# Substitutions in an antibody Fv against an H-NS-like protein

The target is the DNA-binding protein H-NS-like C-terminal domain-containing protein from Alphaproteobacteria.

Target sequence: MNLETMSLDELKTLRKQVDKAIAGYEDRKKKEALEQLEKAARDMGFSLAELTGGSSKPRRTVAPKYANPDDASQTWTGRGRKPRWVEAALAAGKSLDDLAI

Starting Fv, numbered sequentially along each chain: VH: EVQLQESGPSLVKPSQTLSLTCSVTGDSITRTWWSWIRKFPGNKLEYMGYISRRERTYYHPSLKSRISITRDTSKNQYYLQLNSVTTEDTATYYCARGSLDYWGQGTSVTVSS VL: DIVLTQSPATLSVTPGDSVSLSCRASQSVSELLHWYQQKSHESPRLLIKYADELFSGIPSRFSGSGSGTDFTLSINSVETEDFGMYFCQQGGGLPLTFGGGTKLEIK

A model of the two together, with the target as the first chain:
């Protein structure tokens, strides 16, 4: 592919195609990996669910959004079950903005 | 180590304003919430209110018309004002950090003619 | 207002006994119930947060349990320094409230 022989409209079309492919890249790679793991488990005579004990899917690390002002070692991503220190702050009339990092 | 110390008058006349200071060392008063609590004769504790790290306040509903909690970050102090006191305001007054994990030693205030 | 009822009002024990103190809330406070000790002429001292979390520096003979409306503070093998007042405090609703206290005294 020689970019210098393409028209401006062709280059703009190619850029849009590349941007779309980039946007979906991680999801496609995750799907491919899952398919390979499922195939490997089937080849061994199992389902992937049997070997992983249910929904033990890989997770990305998520940075914490909130911290307890009275104990900085206590943080929360904003996802999942509210920690006790978050529930206590909300019950005392505070907002999540008061806990934001 | 976080330390809190209450200061102010031990005797206040009815209808006057009670003013107390809490001096904080070992922590910044802008980092977290800070509270006032009082203990009446007979061991009854009452949570009076707090000031947040963003200077928002909460006051006990029974005190809301008479109470003010403020702070001075340059002195690392926060304050209680209680207007129009009566003998029913006689108590030991405590300042405490927001989670009530560190308390001052308490200051006894009598409201009497 | 959420009322916290502590029982018994007074508990007389000999050092070495194990005891349980009760705190009952008039409505659910989830796990947002905390325990304090106050000895004569001292300020309150935090013992237990969130019903069952031992505060830093508190001896392991103290423990807490419960959720909702029914809470217990336990002291395994009471020591002479444990005598004094014990208060529960709820953080589950405004206004924040304290129980009336249990006096732990020497028999």
């Amino acid at each position: 592919m020689n970019l210098e022989t393409m028209s401006l409209d062709e280059l703009k079309t190619l850029r849009k195609q590349v941007d779309k492919a980039i946007a979906g890249y991680e999801d496609r790679k995750k799907k491919e990996a899952l398919e390979q793991l499922e195939k490997a488990a089937r080849d061994m005579g199992f389902s992937l669910a049997e070997l992983t004990g249910g929904s033990s899917k890989p997770r990305r690390t998520v940075a914490p959004k909130y911290a307890n002002p009275d104990d900085a070692s206590q943080t929360w991503t904003g996802r999942g079950r509210k920690p006790r220190w978050v529930e206590a702050a909300l019950a005392a009339g505070k907002s999540l903005d008061d806990l934001a990092i | 180590e976080v330390q809190l110390q209450e200061s102010g008058p031990s005797l206040v006349k009815p209808s006057q304003t009670l003013s107390l200071t809490c001096s904080v060392t070992g922590d910044s008063i802008t980092r977290t919430w800070w509270s006032w609590i009082r203990k009446f004769p007979g061991n009854k504790l009452e949570y009076m209110g707090y000031i947040s790290r963003r200077e928002r306040t909460y006051y006990h509903p029974s005190l809301k018309s008479r109470i003010s909690i403020t702070r001075d970050t340059s002195k690392n102090q926060y304050y209680l004002q209680l207007n129009s006191v009566t003998t029913e305001d006689t108590a030991t007054y405590y300042c405490a950090r927001g989670s009530l994990d560190y308390w001052g030693q308490g200051t006894s205030v009598t409201v009497s003619s | 207002d959420i009322v916290l009822t502590q029982s018994p009002a007074t508990l007389s024990v000999t050092p070495g006994d194990s005891v349980s103190l009760s705190c009952r809330a008039s409505q659910s406070v989830s796990e947002l119930l905390h325990w304090y000790q106050q000895k004569s002429h001292e300020s309150p001292r935090l013992l237990i947060k969130y019903a069952d979390e031992l505060f830093s520096g508190i001896p392991s003979r103290f423990s807490g349990s419960g959720s909702g409306t029914d809470f217990t503070l336990s002291i395994n093998s009471v020591e002479t320094e444990d005598f004094g007042m014990y208060f529960c405090q709820q953080g589950g609703g405004l206004p924040l409230t304290f129980g009336g206290g249990t006096k732990l005294e020497i028999k």

All structures and outcomes here are computed predictions, untested by experiment.

1. The first round combines heavy-chain Ser52→Asp and Ser99→Phe with light-chain Ser30→Lys, and is predicted to stabilize the complex. Where Ser52 had no steady contact, Asp52 forms a salt bridge with target Lys94, despite lying near target Asp98. Phe99 gives up serine's side-chain hydrogen bond to target Asp70, keeps the backbone one, and reaches target Ala88 and Ala89. Lys30 loses a hydrogen bond to target Glu87. The new charge pair and nonpolar contact probably outweigh the losses, and all three substitutions enter the current lead.

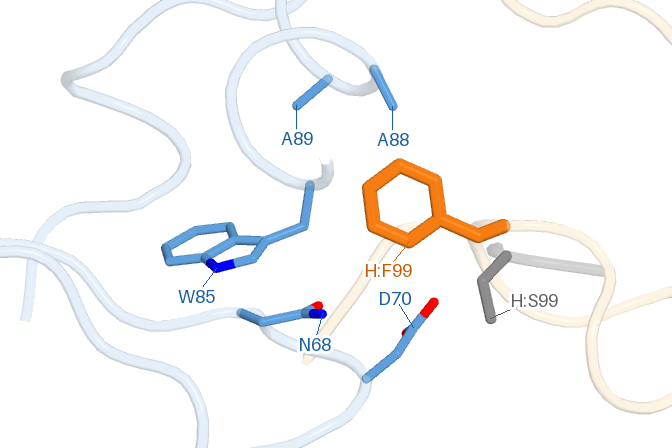
Heavy-chain Ser99→Phe, old side chain gray and new orange, with target Asp70, Ala88 and Ala89 in blue. Dashes in these pictures mark polar contacts in a single prediction; the text counts only contacts that most of the models share.

2. Heavy-chain Phe99→Ser with light-chain Leu32→Phe is predicted to destabilize the complex greatly. Ser99 hydrogen-bonds to target Asp70 but loses the backbone bond and both alanine contacts. Phe32 meets target Glu87 and Ala88 as leucine did, so any cost of its larger ring is not evident from its contacts.

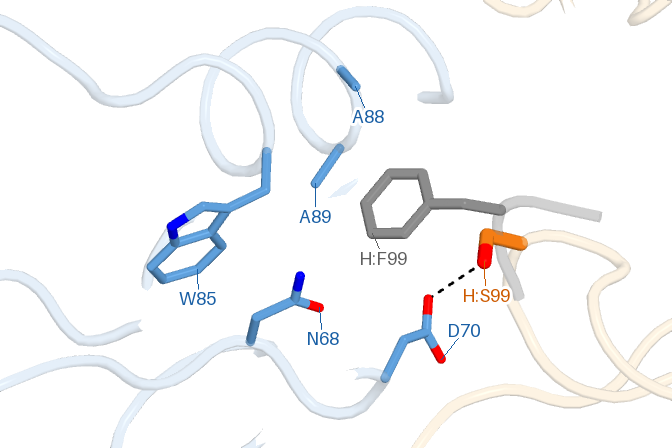
Heavy-chain Phe99→Ser beside target Asp70, Ala88 and Ala89.

3. Light-chain Asp52→Gly, Gly91→Asn and Leu94→Phe bring a large predicted destabilization. In the current lead, light-chain Asp52 pairs with target Arg84, Gly91 grazes target Ala88 and Ala91, and Leu94 rests against target Ala92. The variant cannot be placed reliably, so a lost salt bridge and crowding are only possible explanations.

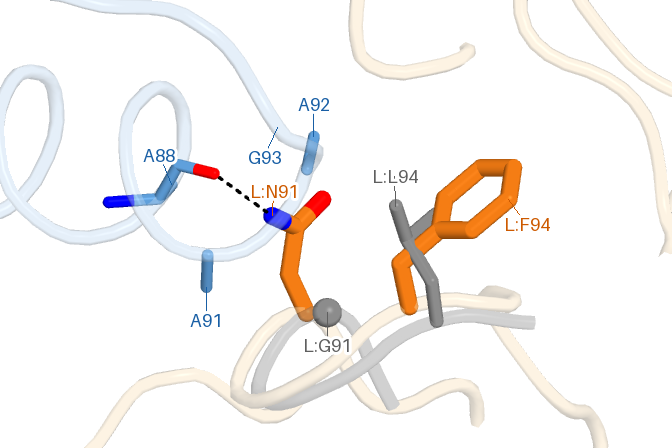
Light-chain Leu94→Phe and Gly91→Asn near target Ala88, Ala91 and Ala92.

4. Heavy-chain Arg53→Lys and Phe99→Trp, with light-chain Leu94→Ala, are predicted to destabilize the complex severely. The original residues contact target Asp98, the patch around Ala88, and Ala92, respectively. No trustworthy new arrangement emerges, but tryptophan may be too large for its site and alanine too short to replace leucine.

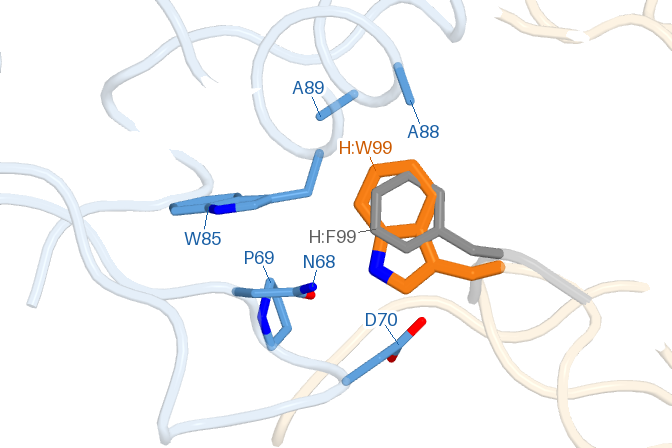
Heavy-chain Phe99→Trp, overlaid on the earlier design's pose, with target Asp70, Trp85 and Ala88.

5. Pairing heavy-chain Arg53→Lys with light-chain Gly93→Leu leaves predicted stability about the same. Lysine, also long and positive, preserves the hydrogen bond to the backbone of target Asp98. Gly93 only brushed target Ala91, and leucine finds no steady partner. Neither substitution is kept.

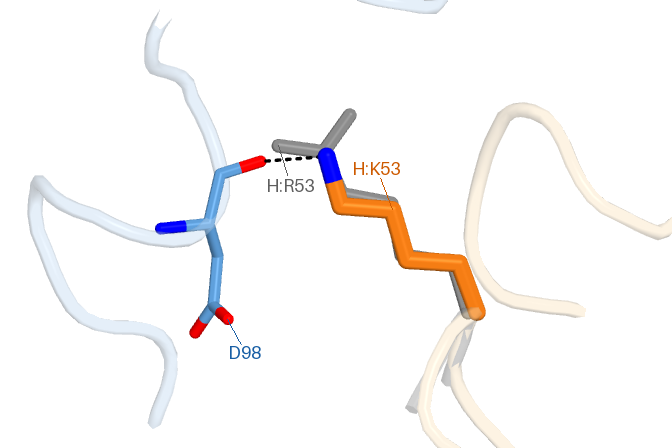
Heavy-chain Arg53→Lys beside target Asp98, with the old binder overlaid on the new pose.

6. Light-chain Leu32→Phe and Glu53→Tyr are predicted to destabilize the complex sharply. Leu32 lay against target Glu87 and Ala88, and Glu53 formed a salt bridge with target Arg84 that neutral tyrosine cannot reproduce. The new contacts are uncertain, although Phe32 has now appeared in two large setbacks.

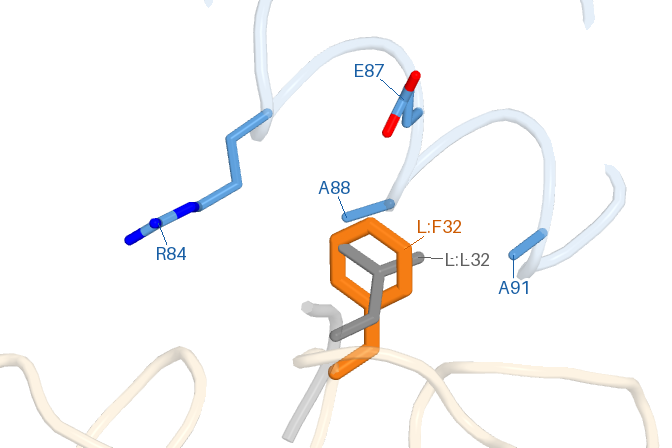
Light-chain Leu32→Phe among target Arg84, Glu87 and Ala88.

7. Heavy-chain Thr32→Val and Asp101→Ile, plus light-chain Gly91→Asn, make little predicted difference. Valine retains contact with target Pro69 but lacks the hydroxyl that bonded to target Asp70. Ile101 replaces a like charge near Asp70 with a packing contact, and Asn91 gains a hydrogen bond to the backbone of target Ala88. Gains and losses may cancel, and the current lead stands.

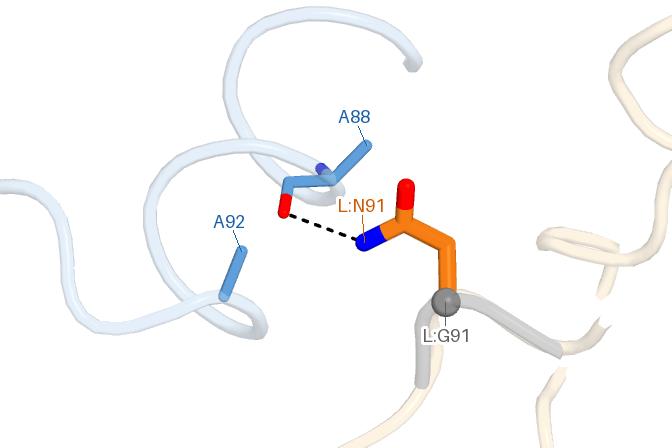
Light-chain Gly91→Asn near target Ala88 and Ala92, with the old binder overlaid on the new pose.

8. With heavy-chain Phe99→Val and light-chain Asp52→Glu and Leu94→Ile, the complex is predicted to be strongly destabilized. The variant has no dependable placement. Valine may fall short of target Ala88 and Ala89, while the two conservative substitutions could disturb the salt bridge to target Arg84 and the fit against Ala92.

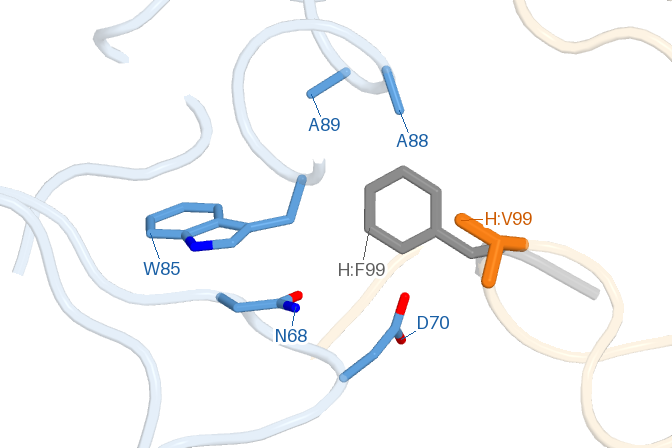
Heavy-chain Phe99→Val with target Asp70, Ala88 and Ala89.

9. Heavy-chain Asp52→Asn and Arg53→Ser are predicted to destabilize the complex. Asn52 trades the salt bridge with target Lys94 for a hydrogen bond to target Asp98, and the short Ser53 loses arginine's bond to that residue's backbone. The new bond apparently does not repay these losses.

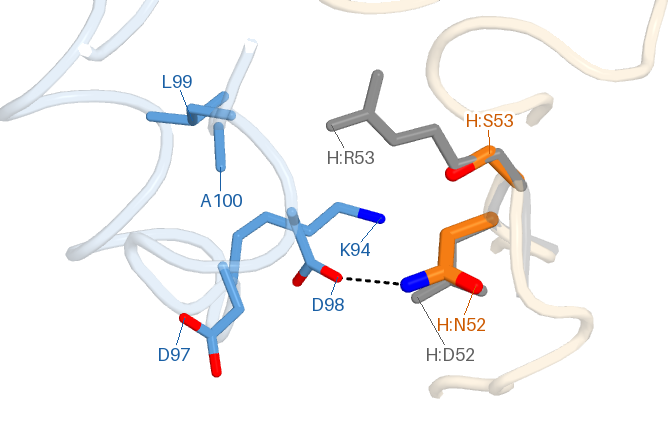
Heavy-chain Asp52→Asn and Arg53→Ser near target Lys94 and Asp98.

10. This round joins heavy-chain Gly98→Gln to light-chain Gly92→Ala and Leu94→Pro, and the predicted destabilization is large. The glycines lightly touched target Asp70 and Ala91, respectively, and leucine covered target Ala92. The new geometry is unresolved, but replacing flexible glycines and adding a rigid proline could reshape both loops.

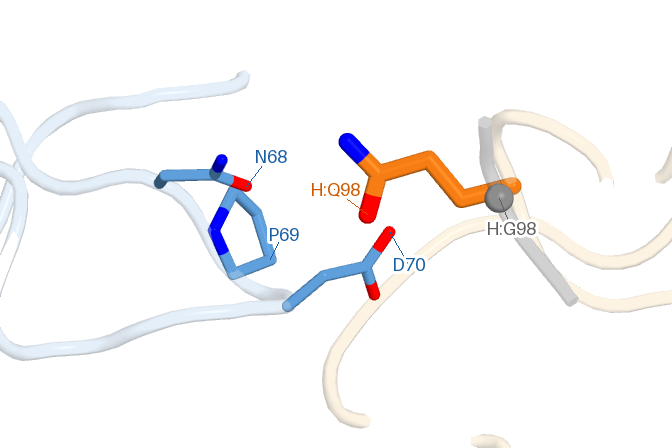
Heavy-chain Gly98→Gln beside target Asn68, Pro69 and Asp70.

11. Heavy-chain Phe99→Ser, now with light-chain Gly93→Arg, leaves predicted stability essentially unchanged. Serine loses the alanine contacts but bonds to target Asp70 through both backbone and side chain, while Arg93, like glycine, only skims target Ala91. Serine can thus be tolerated, which points toward light-chain Phe32 as the problem in round 2. The current lead is retained.

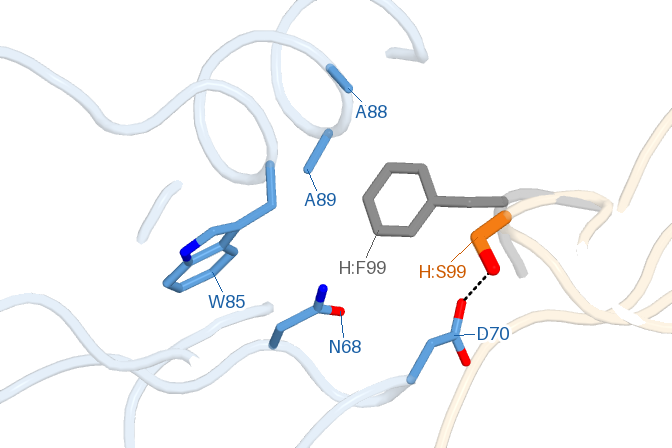
Heavy-chain Phe99→Ser with target Asp70, Trp85 and Ala88.

12. Heavy-chain Arg31→Leu and light-chain Glu31→Trp are predicted to be roughly neutral together. Leucine loses a hydrogen bond to the backbone of target Pro69. Tryptophan exchanges a salt bridge with target Arg84 for packing against Arg84 and Glu87, and light-chain Lys30 gains a salt bridge to that glutamate. These trades seem to balance, and the pair is not adopted.

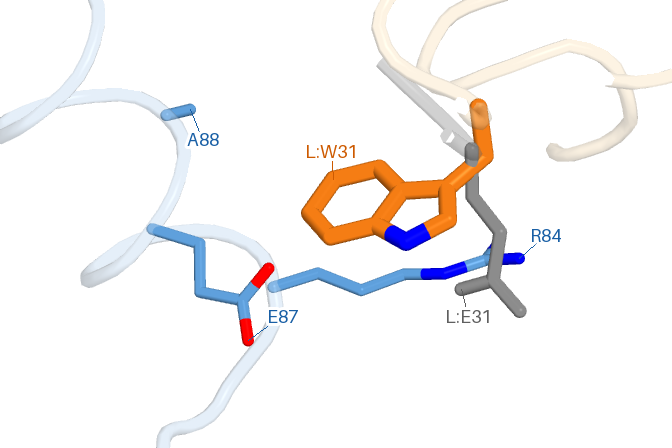
Light-chain Glu31→Trp near target Arg84, Glu87 and Ala88.

13. Heavy-chain Asp101→His with light-chain Gly93→Ser is predicted to stabilize the complex. His101 makes no steady contact but removes a negative charge near target Asp70, and Ser93 remains marginal to target Ala91. Elsewhere, light-chain Glu53 settles against target Arg84, while heavy-chain Arg31 loses its bond to target Pro69 and heavy-chain Arg97 its salt bridge to Asp70. Relief of repulsion is plausible, though round 7 removed the same charge without net gain, so the contacts explain this only partly. Both substitutions join the current lead.

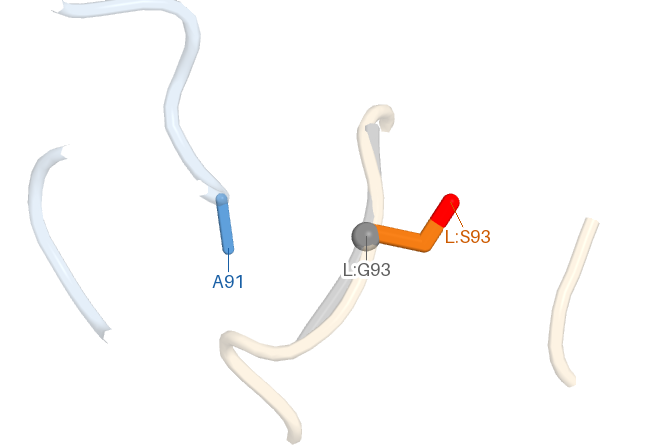
Light-chain Gly93→Ser beside target Ala91.

14. Light-chain Glu31→Leu, Leu32→Ser and Tyr50→Gln are predicted to destabilize the complex heavily. The old residues supplied a salt bridge to target Arg84 and packing across Arg84, Glu87 and Ala88. The variant's position is uncertain, but losing the charge and two broad side chains probably leaves this helix poorly covered.

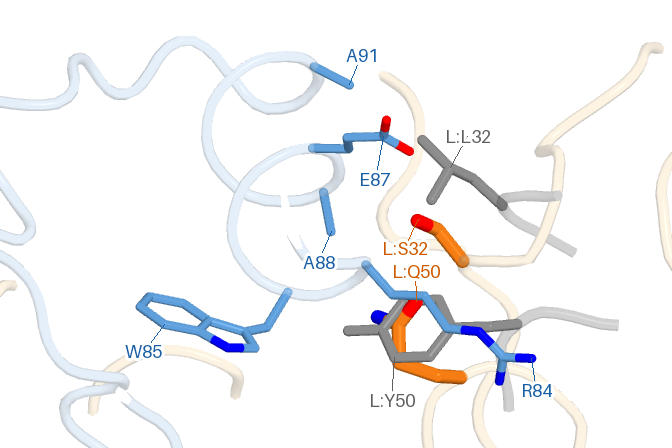
Light-chain Tyr50→Gln and Leu32→Ser with target Arg84, Glu87 and Ala88.

15. For light-chain Glu31→Ile, Tyr50→Trp and Gly91→Lys, the prediction is a large destabilization. Ile31 touches target Arg84 without a salt bridge, Trp50 adds target Trp85 to tyrosine's contacts, and Lys91 stays peripheral. Heavy-chain Thr32 loses its hydrogen bond to target Asp70, and heavy-chain Trp33 its contact with target Ala89. Since round 12 tolerated losing the same salt bridge, a wider shift caused by added bulk may matter more.

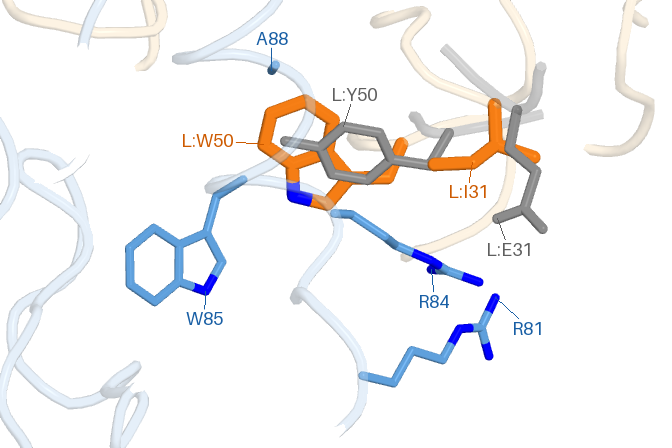
Light-chain Tyr50→Trp and Glu31→Ile near target Arg84, Trp85 and Ala88.

16. Heavy-chain Tyr50→Arg, with light-chain Gly91→Ser and Leu94→Phe, is predicted to destabilize the complex greatly. Tyrosine bonded to the backbone of target Ala92 and leaned on target Lys94, Leu94 also met Ala92, and Gly91 made only slight contact. No reliable structure results, but arginine could repel Lys94, and Phe94 also featured in the round 3 setback.

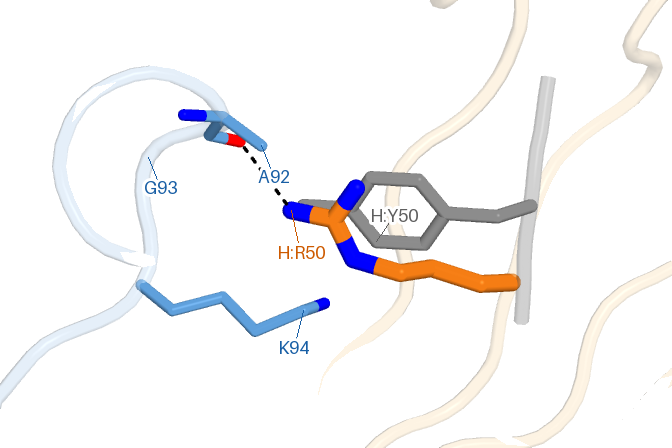
Heavy-chain Tyr50→Arg beside target Ala92, Gly93 and Lys94.

17. Heavy-chain Asp52→Glu, Arg56→Ala and Phe99→Val give a strong predicted destabilization. Glu52 touches target Lys94 without the salt bridge and sits near the like charge of target Asp98. Ala56 removes a like charge near Lys94 but forfeits a salt bridge to Asp98. Val99 keeps only the backbone bond to target Asp70, offering neither phenylalanine's reach nor serine's hydroxyl. Any of these losses could contribute.

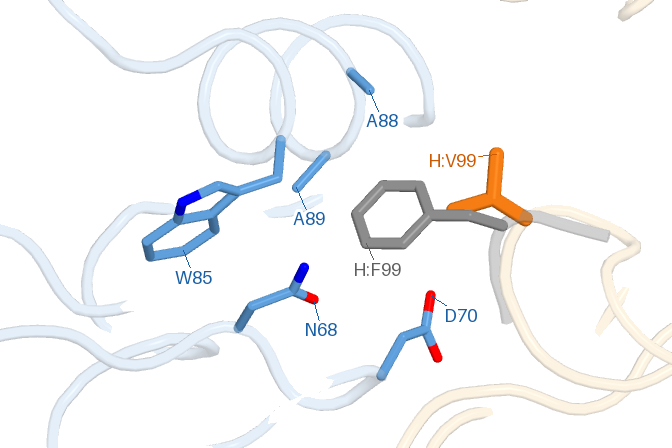
Heavy-chain Phe99→Val among target Asn68, Asp70, Trp85, Ala88 and Ala89.

The best design is the lead from round 13, carrying heavy-chain Ser52→Asp, Ser99→Phe and Asp101→His with light-chain Ser30→Lys and Gly93→Ser. It is predicted to form a far more stable complex than the starting Fv, with moderate confidence in the modelled interface.

Final sequence: VH: EVQLQESGPSLVKPSQTLSLTCSVTGDSITRTWWSWIRKFPGNKLEYMGYIDRRERTYYHPSLKSRISITRDTSKNQYYLQLNSVTTEDTATYYCARGFLHYWGQGTSVTVSS VL: DIVLTQSPATLSVTPGDSVSLSCRASQSVKELLHWYQQKSHESPRLLIKYADELFSGIPSRFSGSGSGTDFTLSINSVETEDFGMYFCQQGGSLPLTFGGGTKLEIK

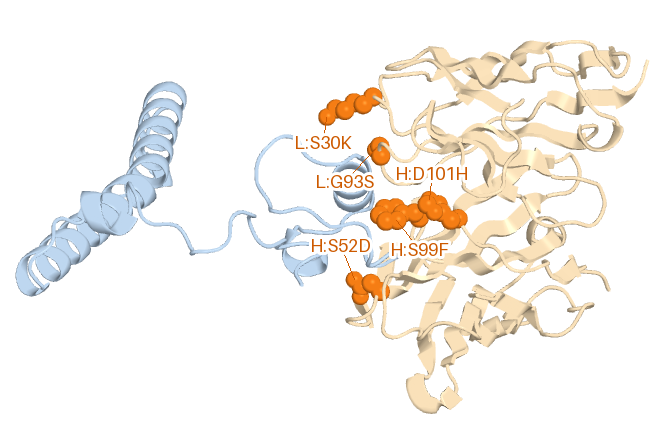
The final complex, target pale blue and binder pale orange, with side chains that differ from the start as orange spheres.

The predictions favor matched charges around a nonpolar patch. Target Arg84 pairs with acidic light-chain Glu31, Asp52 and Glu53, although Glu31 appears replaceable by tryptophan. Target Lys94 suits heavy-chain Asp52 and the aromatic heavy-chain Trp33 and Tyr50, while target Asp98 suits long, basic residues at heavy-chain 53, 54 and 56. Near target Asp70, they favor hydrogen bonds from heavy-chain 32, 97 and 99, and possibly an uncharged residue at heavy-chain 101.

The target's Ala88, Ala89 and Ala92 are covered by heavy-chain Phe99 and light-chain Leu32, Tyr50 and Leu94, with serine a tolerated alternative at heavy-chain 99. The predictions argue against valine or tryptophan there, against replacing those three light-chain residues, and against altering the acids at heavy-chain 52 or light-chain 52 and 53. Each of these cautions rests on substitutions made in combination.